# Side-chain swaps in a minibinder against a stress-response A/B barrel protein

The starting design was a helical minibinder of 70 residues: QNHQTAQELREDLQMEIRMFFRILRRFFEEVRSQGGQMTPEQEAQLRRMLRNLAKLVREYMRRIREAAAQ

Its target was a stress-response A/B barrel domain-containing protein from Dikarya: MTVKHIVLFQFKADARPEAIQEVCSNMVALKDNCLHPASQMPYIKSMSGGKDNSPENLQNGIQYAFVAEFESLEDRDYYVAKDPTHQSFVKNAGQIIEKAIVVDYTIGAF

Predicted starting complex, target first:
């Protein structure tokens, strides 16, 4: 059951543009860099992201959005709780993040 | 960071094994899409995957025995 993991960021007002771009690049790179320990293969199905360009003015300060796909809830749970590459990313990115919103769903579950 | 119980360690091991087999399934789907024969690089990768799984299982079993003895 494919799981969508949506991450929305607002960066601190004093965050430097190059630091923001580095966080964005590193977030997308998690697809390739998060490896399952035994297989040493990537387990994230996809990772994409970009700067908000919605015209409706309903962003509530959010500036960037990222969407990951996982093959299962268990893969997502490993990513958020156990994966050391993800944990290192969170520690580093957190230094310049003002607000993060995370929303997850299983495709088709309403 | 915390002491895990033997049961928590068994559950973690089960999760790791399920993840491994999902990845292994995708590996063989790729081989099948190529005509069903592994390249030498894929053979080496499979051997590494199986060795690493065996190592991971042994380490979890050690930790489980230690947790159960406490």
């Amino acid at each position: 059951m494919t799981v969508k993991h949506i991450v929305l960021f607002q960066f601190k007002a004093d965050a430097r543009p190059e630091a923001i771009q580095e966080v964005c690049s590193n977030m997308v790179a998690l697809k390739d860099n998060c490896l399952h320990p035994a297989s040493q293969m990537p387990y994230i199905k996809s990772m994409s992201g970009g700067k908000d360009n919605s015209p409706e003015n309903l962003q509530n300060g959010i500036q960037y959005a990222f969407v990951a796909e996982f093959e299962s809830l268990e893969d997502r749970d490993y990513y958020v709780a156990k994966d050391p590459t993800h944990q290192s990313f969170v520690k580093n990115a957190g230094q310049i993040i003002e607000k993060a919103i995370v929303v997850d769903y299983t495709i088709g579950a309403f | 960071q915390n002491h895990q119980t033997a049961q928590e360690l068994r559950e973690d091991l089960q999760m790791e094994i399920r993840m491994f087999f999902r990845i292994l399934r995708r590996f063989f789907e790729e081989v099948r899409s190529q005509g069903g024969q592994m390249t030498p690089e894929q053979e080496a990768q499979l051997r590494r995957m199986l060795r690493n799984l065996a190592k991971l299982v042994r380490e979890y079993m050690r930790r489980i025995r230690e947790a159960a003895a406490q």

The binder's first helix supplied most of the interface. Its M15, M19, F20 and I23 lay against a surface formed by the target's H36–Y43 loop and the helix bearing Y78. Around them, binder R18, R22 and R26 paired with the target's acidic E71, E74 and D75, while binder D12 paired with target K82. From the second helix, M49, N52 and L53 met the target loop around A38.

All structures and binding outcomes described here were computed from models, and none was measured.

## E16→K and R22Q

The first variant combined two swaps in the first helix. Binder E16 had hydrogen-bonded to target H36 and rested on Y78. Binder R22 had touched target E71, hydrogen-bonded to S72 and formed salt bridges with E74 and D75.

With E16→K and R22→Q, the binder was predicted to hold the target far less firmly, so the starting design remained the running best. No reliable pose emerged. Removing a positive charge from the acidic patch was a plausible cost, but the two swaps could not be judged separately.

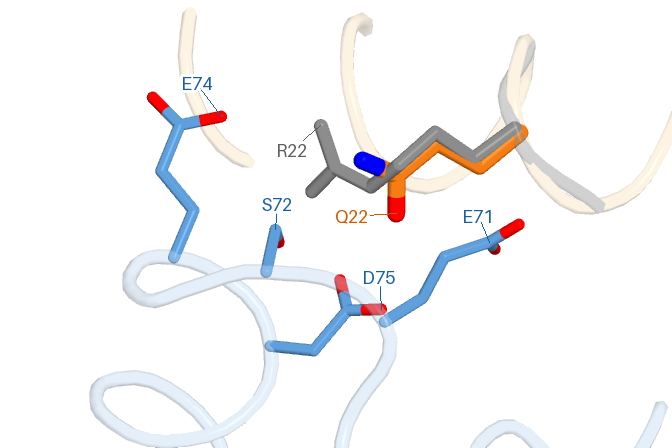
R22→Q near target E71, S72, E74 and D75, with the variant laid onto the earlier design's pose, the old side chain gray, the new one orange and target residues blue. Dashes in these pictures mark polar contacts in a single prediction; the description keeps to bonds found in a majority of the models.

## M19→H

Histidine replaced binder M19, which had nestled among target H36, Y43, D75 and Y78. Predicted binding suffered, and the swap was dropped. The model could not place this variant with confidence, but a rigid, polar ring probably suited the largely aromatic site less well than flexible, nonpolar methionine.

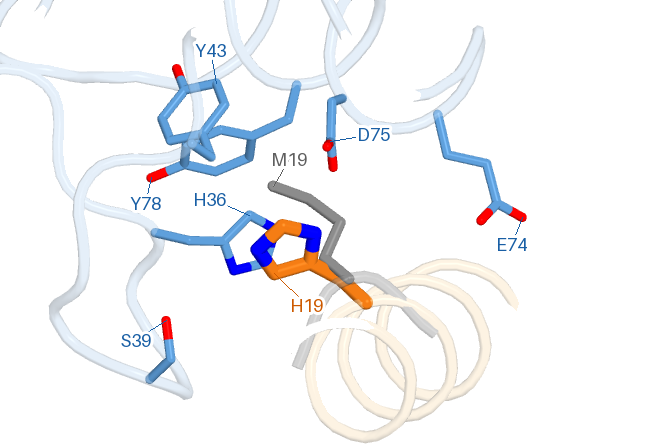
M19→H among target H36, S39, Y43, E74, D75 and Y78.

## F20→Y

This swap added a hydroxyl to binder F20, whose ring had lain against target H36, A38 and S39. Following F20→Y, the binder was expected to bind more weakly than the running best, so phenylalanine stayed. The pose was uncertain; perhaps the hydroxyl found neither room nor a hydrogen-bond partner against the loop.

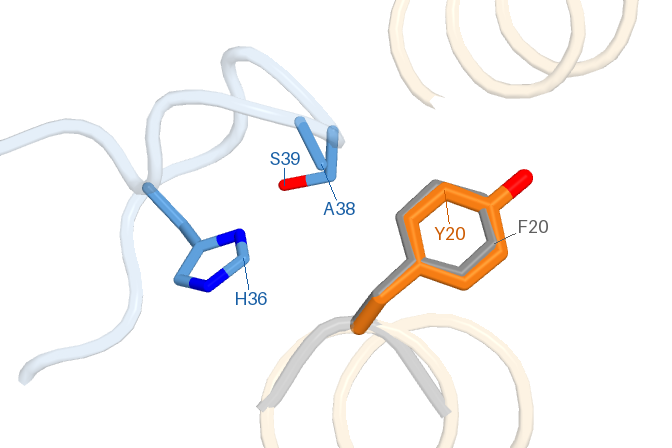
F20→Y beside target H36, A38 and S39.

## M19→K

Binder M19, the residue between the target's H36, Y43, D75 and Y78, next became lysine. Swapping it in left a far weaker predicted binder, which was set aside. No dependable pose was found. Lysine resembles methionine in length, but burying its charge probably cost more than nearby target D75 could repay. Like histidine, it pointed to a site that prefers a nonpolar occupant.

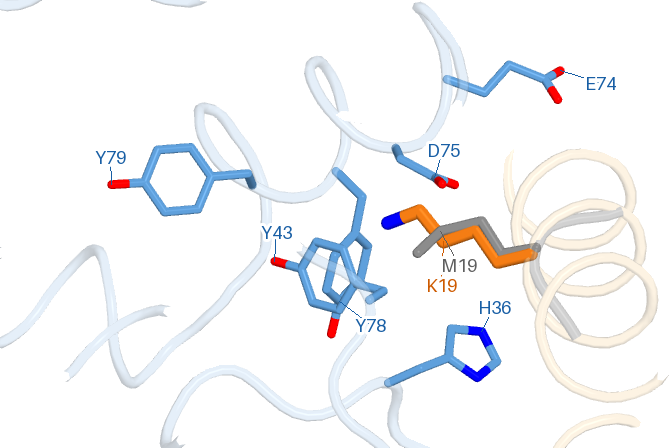
M19→K, laid onto the earlier design's pose, with target H36, Y43, E74, D75, Y78 and Y79.

## Q4→M and M49→F

Binder Q4, early in the first helix, had only grazed target K82, while M49 in the second helix had leaned on target S39 and M41. Carrying Q4→M and M49→F, the binder was modelled as binding less readily, and neither swap was kept. Its placement was unresolved. A stiff ring may have fitted the loop poorly, though an effect of Q4→M could not be excluded.

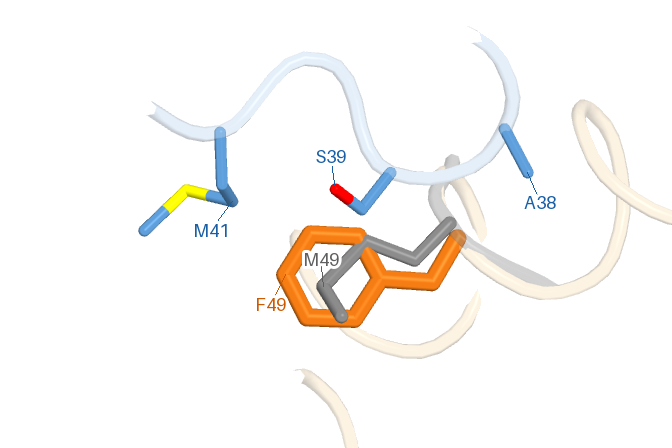
M49→F beside target A38, S39 and M41.

## R18→Y and I23→V

Binder R18 had lain against target E74 and formed a salt bridge with it, and binder I23 had contacted target H36, S39 and M41. Together, R18→Y and I23→V made predicted binding weaker, leaving the starting design as the running best. There was no trustworthy pose to inspect. Tyrosine's lack of positive charge was a possible cause, but this variant isolated neither swap.

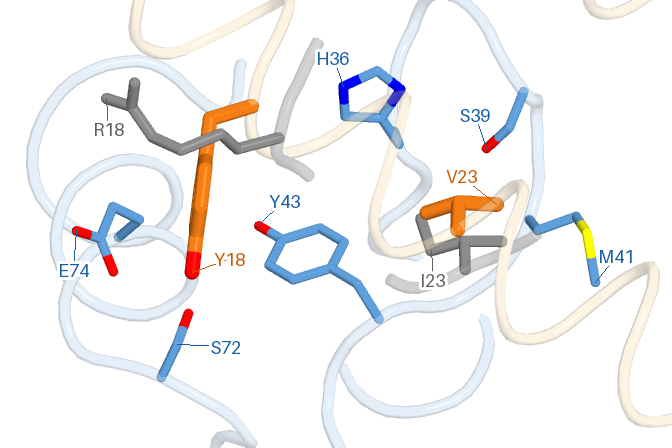
I23→V and R18→Y with target H36, S39, M41, Y43, S72 and E74.

## E16→L

Leucine replaced binder E16, which had rested on target Y78 and made both a backbone and a side-chain hydrogen bond to H36. With E16→L, the binder was predicted to hold the target far more firmly, and this variant became the running best.

L16 kept the backbone hydrogen bond and the contact with target Y78, and it also settled against P37. Elsewhere, binder L56 came to rest on target A38. Proline and tyrosine rings offer nonpolar surfaces, so leucine probably covered them without the cost of stripping water from a carboxylate. A side-chain hydrogen bond can be worth giving up when its surroundings are mostly nonpolar.

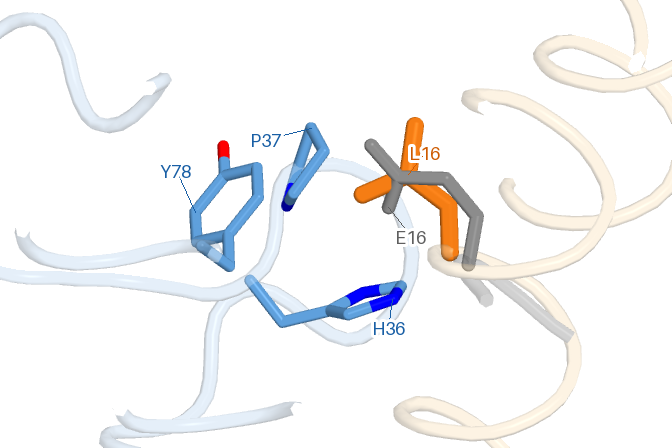
E16→L beside target H36, P37 and Y78.

## E30→K

With L16 carried forward, this swap reversed the charge of binder E30, a first-helix residue with no persistent target contact. Predicted binding was essentially unaffected, and the running best stood. Lysine made no lasting contact either, which likely explained why the charge mattered so little.

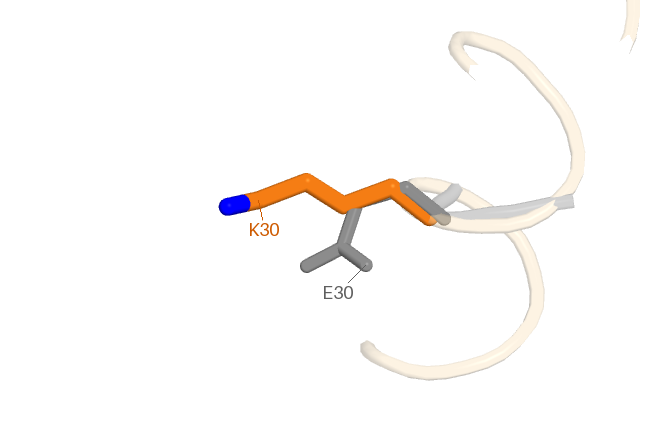
E30→K, with no target residue close enough to be drawn.

## R18→K

Lysine replaced binder R18, the salt-bridge partner of target E74. Following this swap, the binder was computed to bind more weakly, so arginine stayed.

K18 still touched target E74 and kept the salt bridge. Binder M15 gained contact with target D77, and binder R26 hydrogen-bonded to the backbone of target P42, while binder L56 left target A38. These shifts did not clearly explain the loss. Arginine's longer reach and broad charged group may have made a better pairing with the carboxylate.

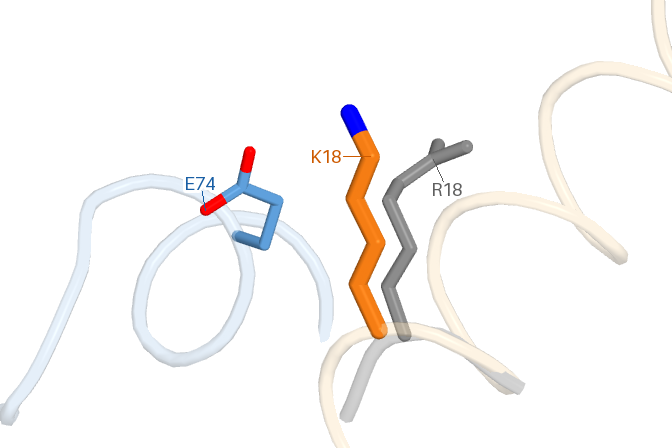
R18→K beside target E74.

## M15→F and R22→N

In the running best, binder M15 lay on target E74 and Y78, and binder R22 engaged target E71, S72, E74 and D75. Swapping in F15 and N22 left a far weaker predicted binder, and both were discarded.

F15 kept methionine's partners and added target D77, but N22 merely brushed S72 and D75. Binder R26 gained packing against target E71 and a salt bridge to D75, while binder R18 lost its packing against E74. The loss of R22's salt bridges seemed the likeliest cause, since both variants lacking this arginine fared far worse, although each carried a second swap.

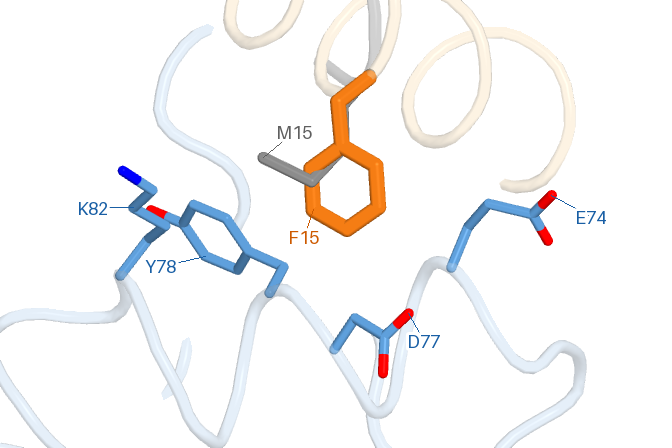
M15→F with target E74, D77, Y78 and K82.

## Q45→I

Binder Q45, in the second helix, had only skimmed target M41. Bearing Q45→I, the binder was predicted to bind about as before, and the swap was not adopted. I45 found no stable contact, and binder M49 lost its contact with target M41. Extra nonpolar surface apparently offered little at this edge of the interface.

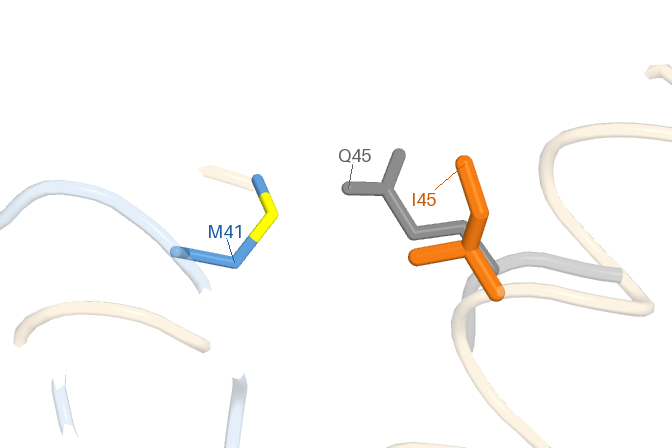
Q45→I near target M41.

## E8→A

Binder E8, in the first helix, had made no consistent contact with the target. E8→A made computed binding no different to speak of, so the running best was unchanged. Alanine also stayed clear, as would be expected of a position outside the interface.

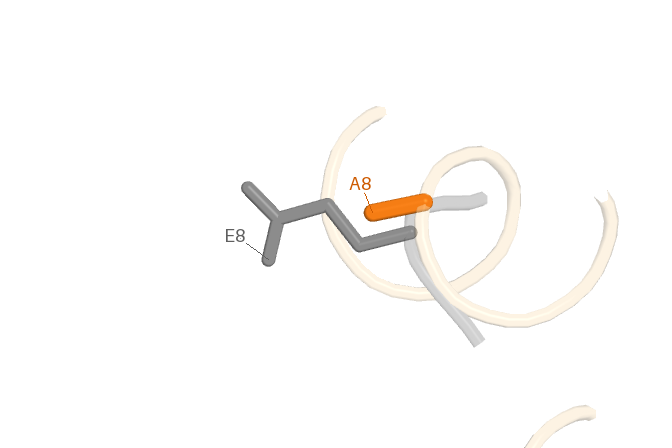
E8→A, with no target residue near enough to be drawn.

## E8→A and I23→A

This variant paired the swap at the noncontacting E8 with a shortening of binder I23, which had pressed against target H36, S39 and M41. With E8→A and I23→A, the binder was predicted to hold the target more firmly. Both swaps joined L16 in the new running best.

A23 touched only target M41. Binder R26 gained a hydrogen bond to the backbone of target P42, and binder L56 lost contact with target A38. Because E8→A alone had been neutral, I23→A probably supplied the gain, perhaps by letting the helix sit more comfortably against the loop. The new hydrogen bond was not a sufficient explanation, since it had also appeared with R18→K. The earlier I23→V had come with R18→Y, which could have masked any benefit of trimming.

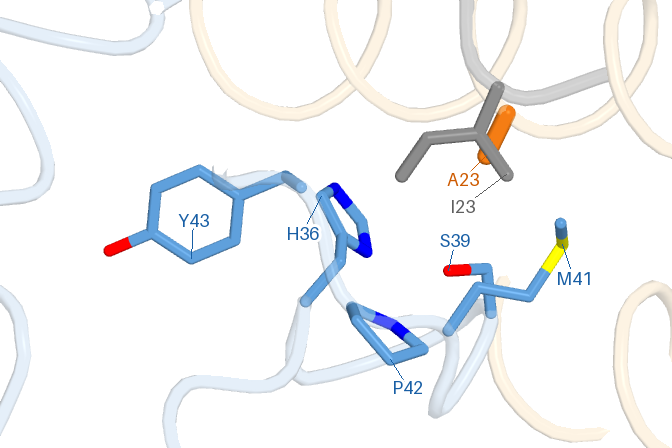
I23→A with target H36, S39, M41, P42 and Y43.

## Q45→E

Glutamate replaced binder Q45, still in marginal contact with target M41. Modelled binding suffered against the new running best, and glutamine was retained. E45 only grazed target S39, so direct contacts explained little. Since uncharged isoleucine had been tolerated here, the added negative charge may have been unfavorable toward a site with an acidic patch.

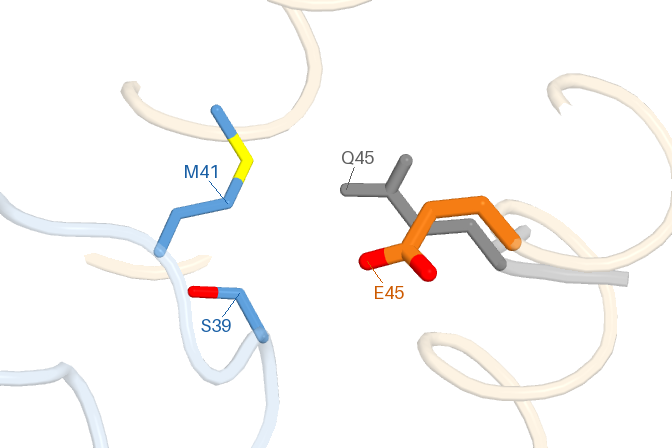
Q45→E near target S39 and M41.

## R18→L

This swap put a nonpolar side chain in place of binder R18, which both lay against target E74 and paired with its charge. Following R18→L, the binder was expected to bind more weakly, and the variant was dropped. Leucine still touched E74 but could form no salt bridge, suggesting that packing alone was not enough.

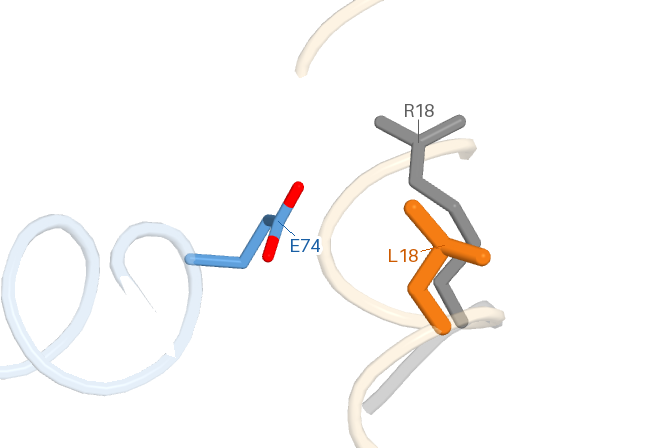
R18→L beside target E74.

## R18→Q

Glutamine, polar but neutral, then replaced binder R18 opposite target E74. Swapping it in left a weaker predicted binder, so the running best stood. Q18 scarcely reached E74. Taken with lysine and leucine, it suggested that this position benefited from arginine's charge, length and shape together.

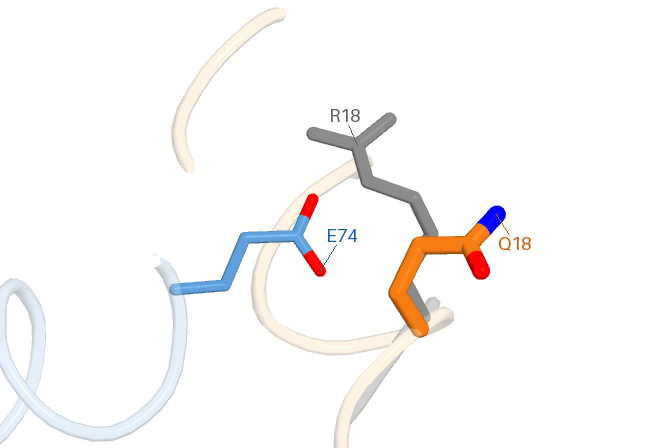
R18→Q beside target E74.

## The design with E8→A, E16→L and I23→A

The overall best design carried these three swaps: QNHQTAQALREDLQMLIRMFFRALRRFFEEVRSQGGQMTPEQEAQLRRMLRNLAKLVREYMRRIREAAAQ

It was predicted to bind far more strongly than the starting design, and its interface was modelled with confidence. In that model, binder R25 also formed a salt bridge with target E71, and binder F27 rested on target M41.

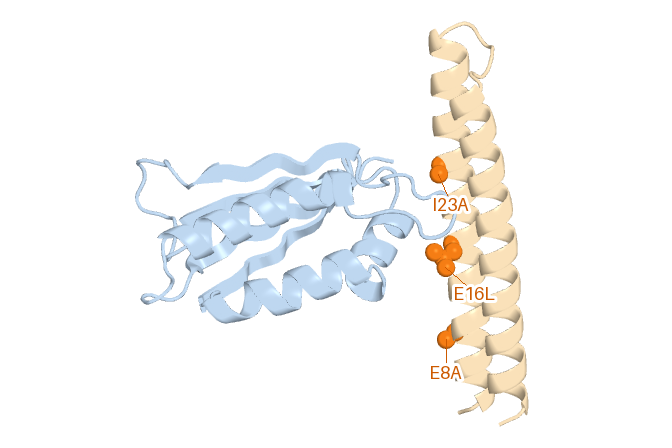
The whole final complex, with the target pale blue, the binder pale orange and the side chains changed by E8→A, E16→L and I23→A as orange spheres.

## What this target wants from a binder

The predictions favored a helix with a nonpolar center: leucine at binder position 16 against target P37 and Y78, methionine at 19 among the target's aromatic rings, phenylalanine at 20 on its loop, and a small alanine at 23 beside target M41. Alongside these, they favored arginines facing the target's acidic patch, clearly at binder position 18 and probably at 22. Binder D12, M15, R26, M49, N52 and L53 also supported the interface, though none was tested alone.

They disfavored polar or charged replacements at binder position 19, a hydroxyl on the ring at 20, a negative charge at 45, and even the conservative lysine at 18. Single swaps away from the interface, at 8 and 30, made little predicted difference.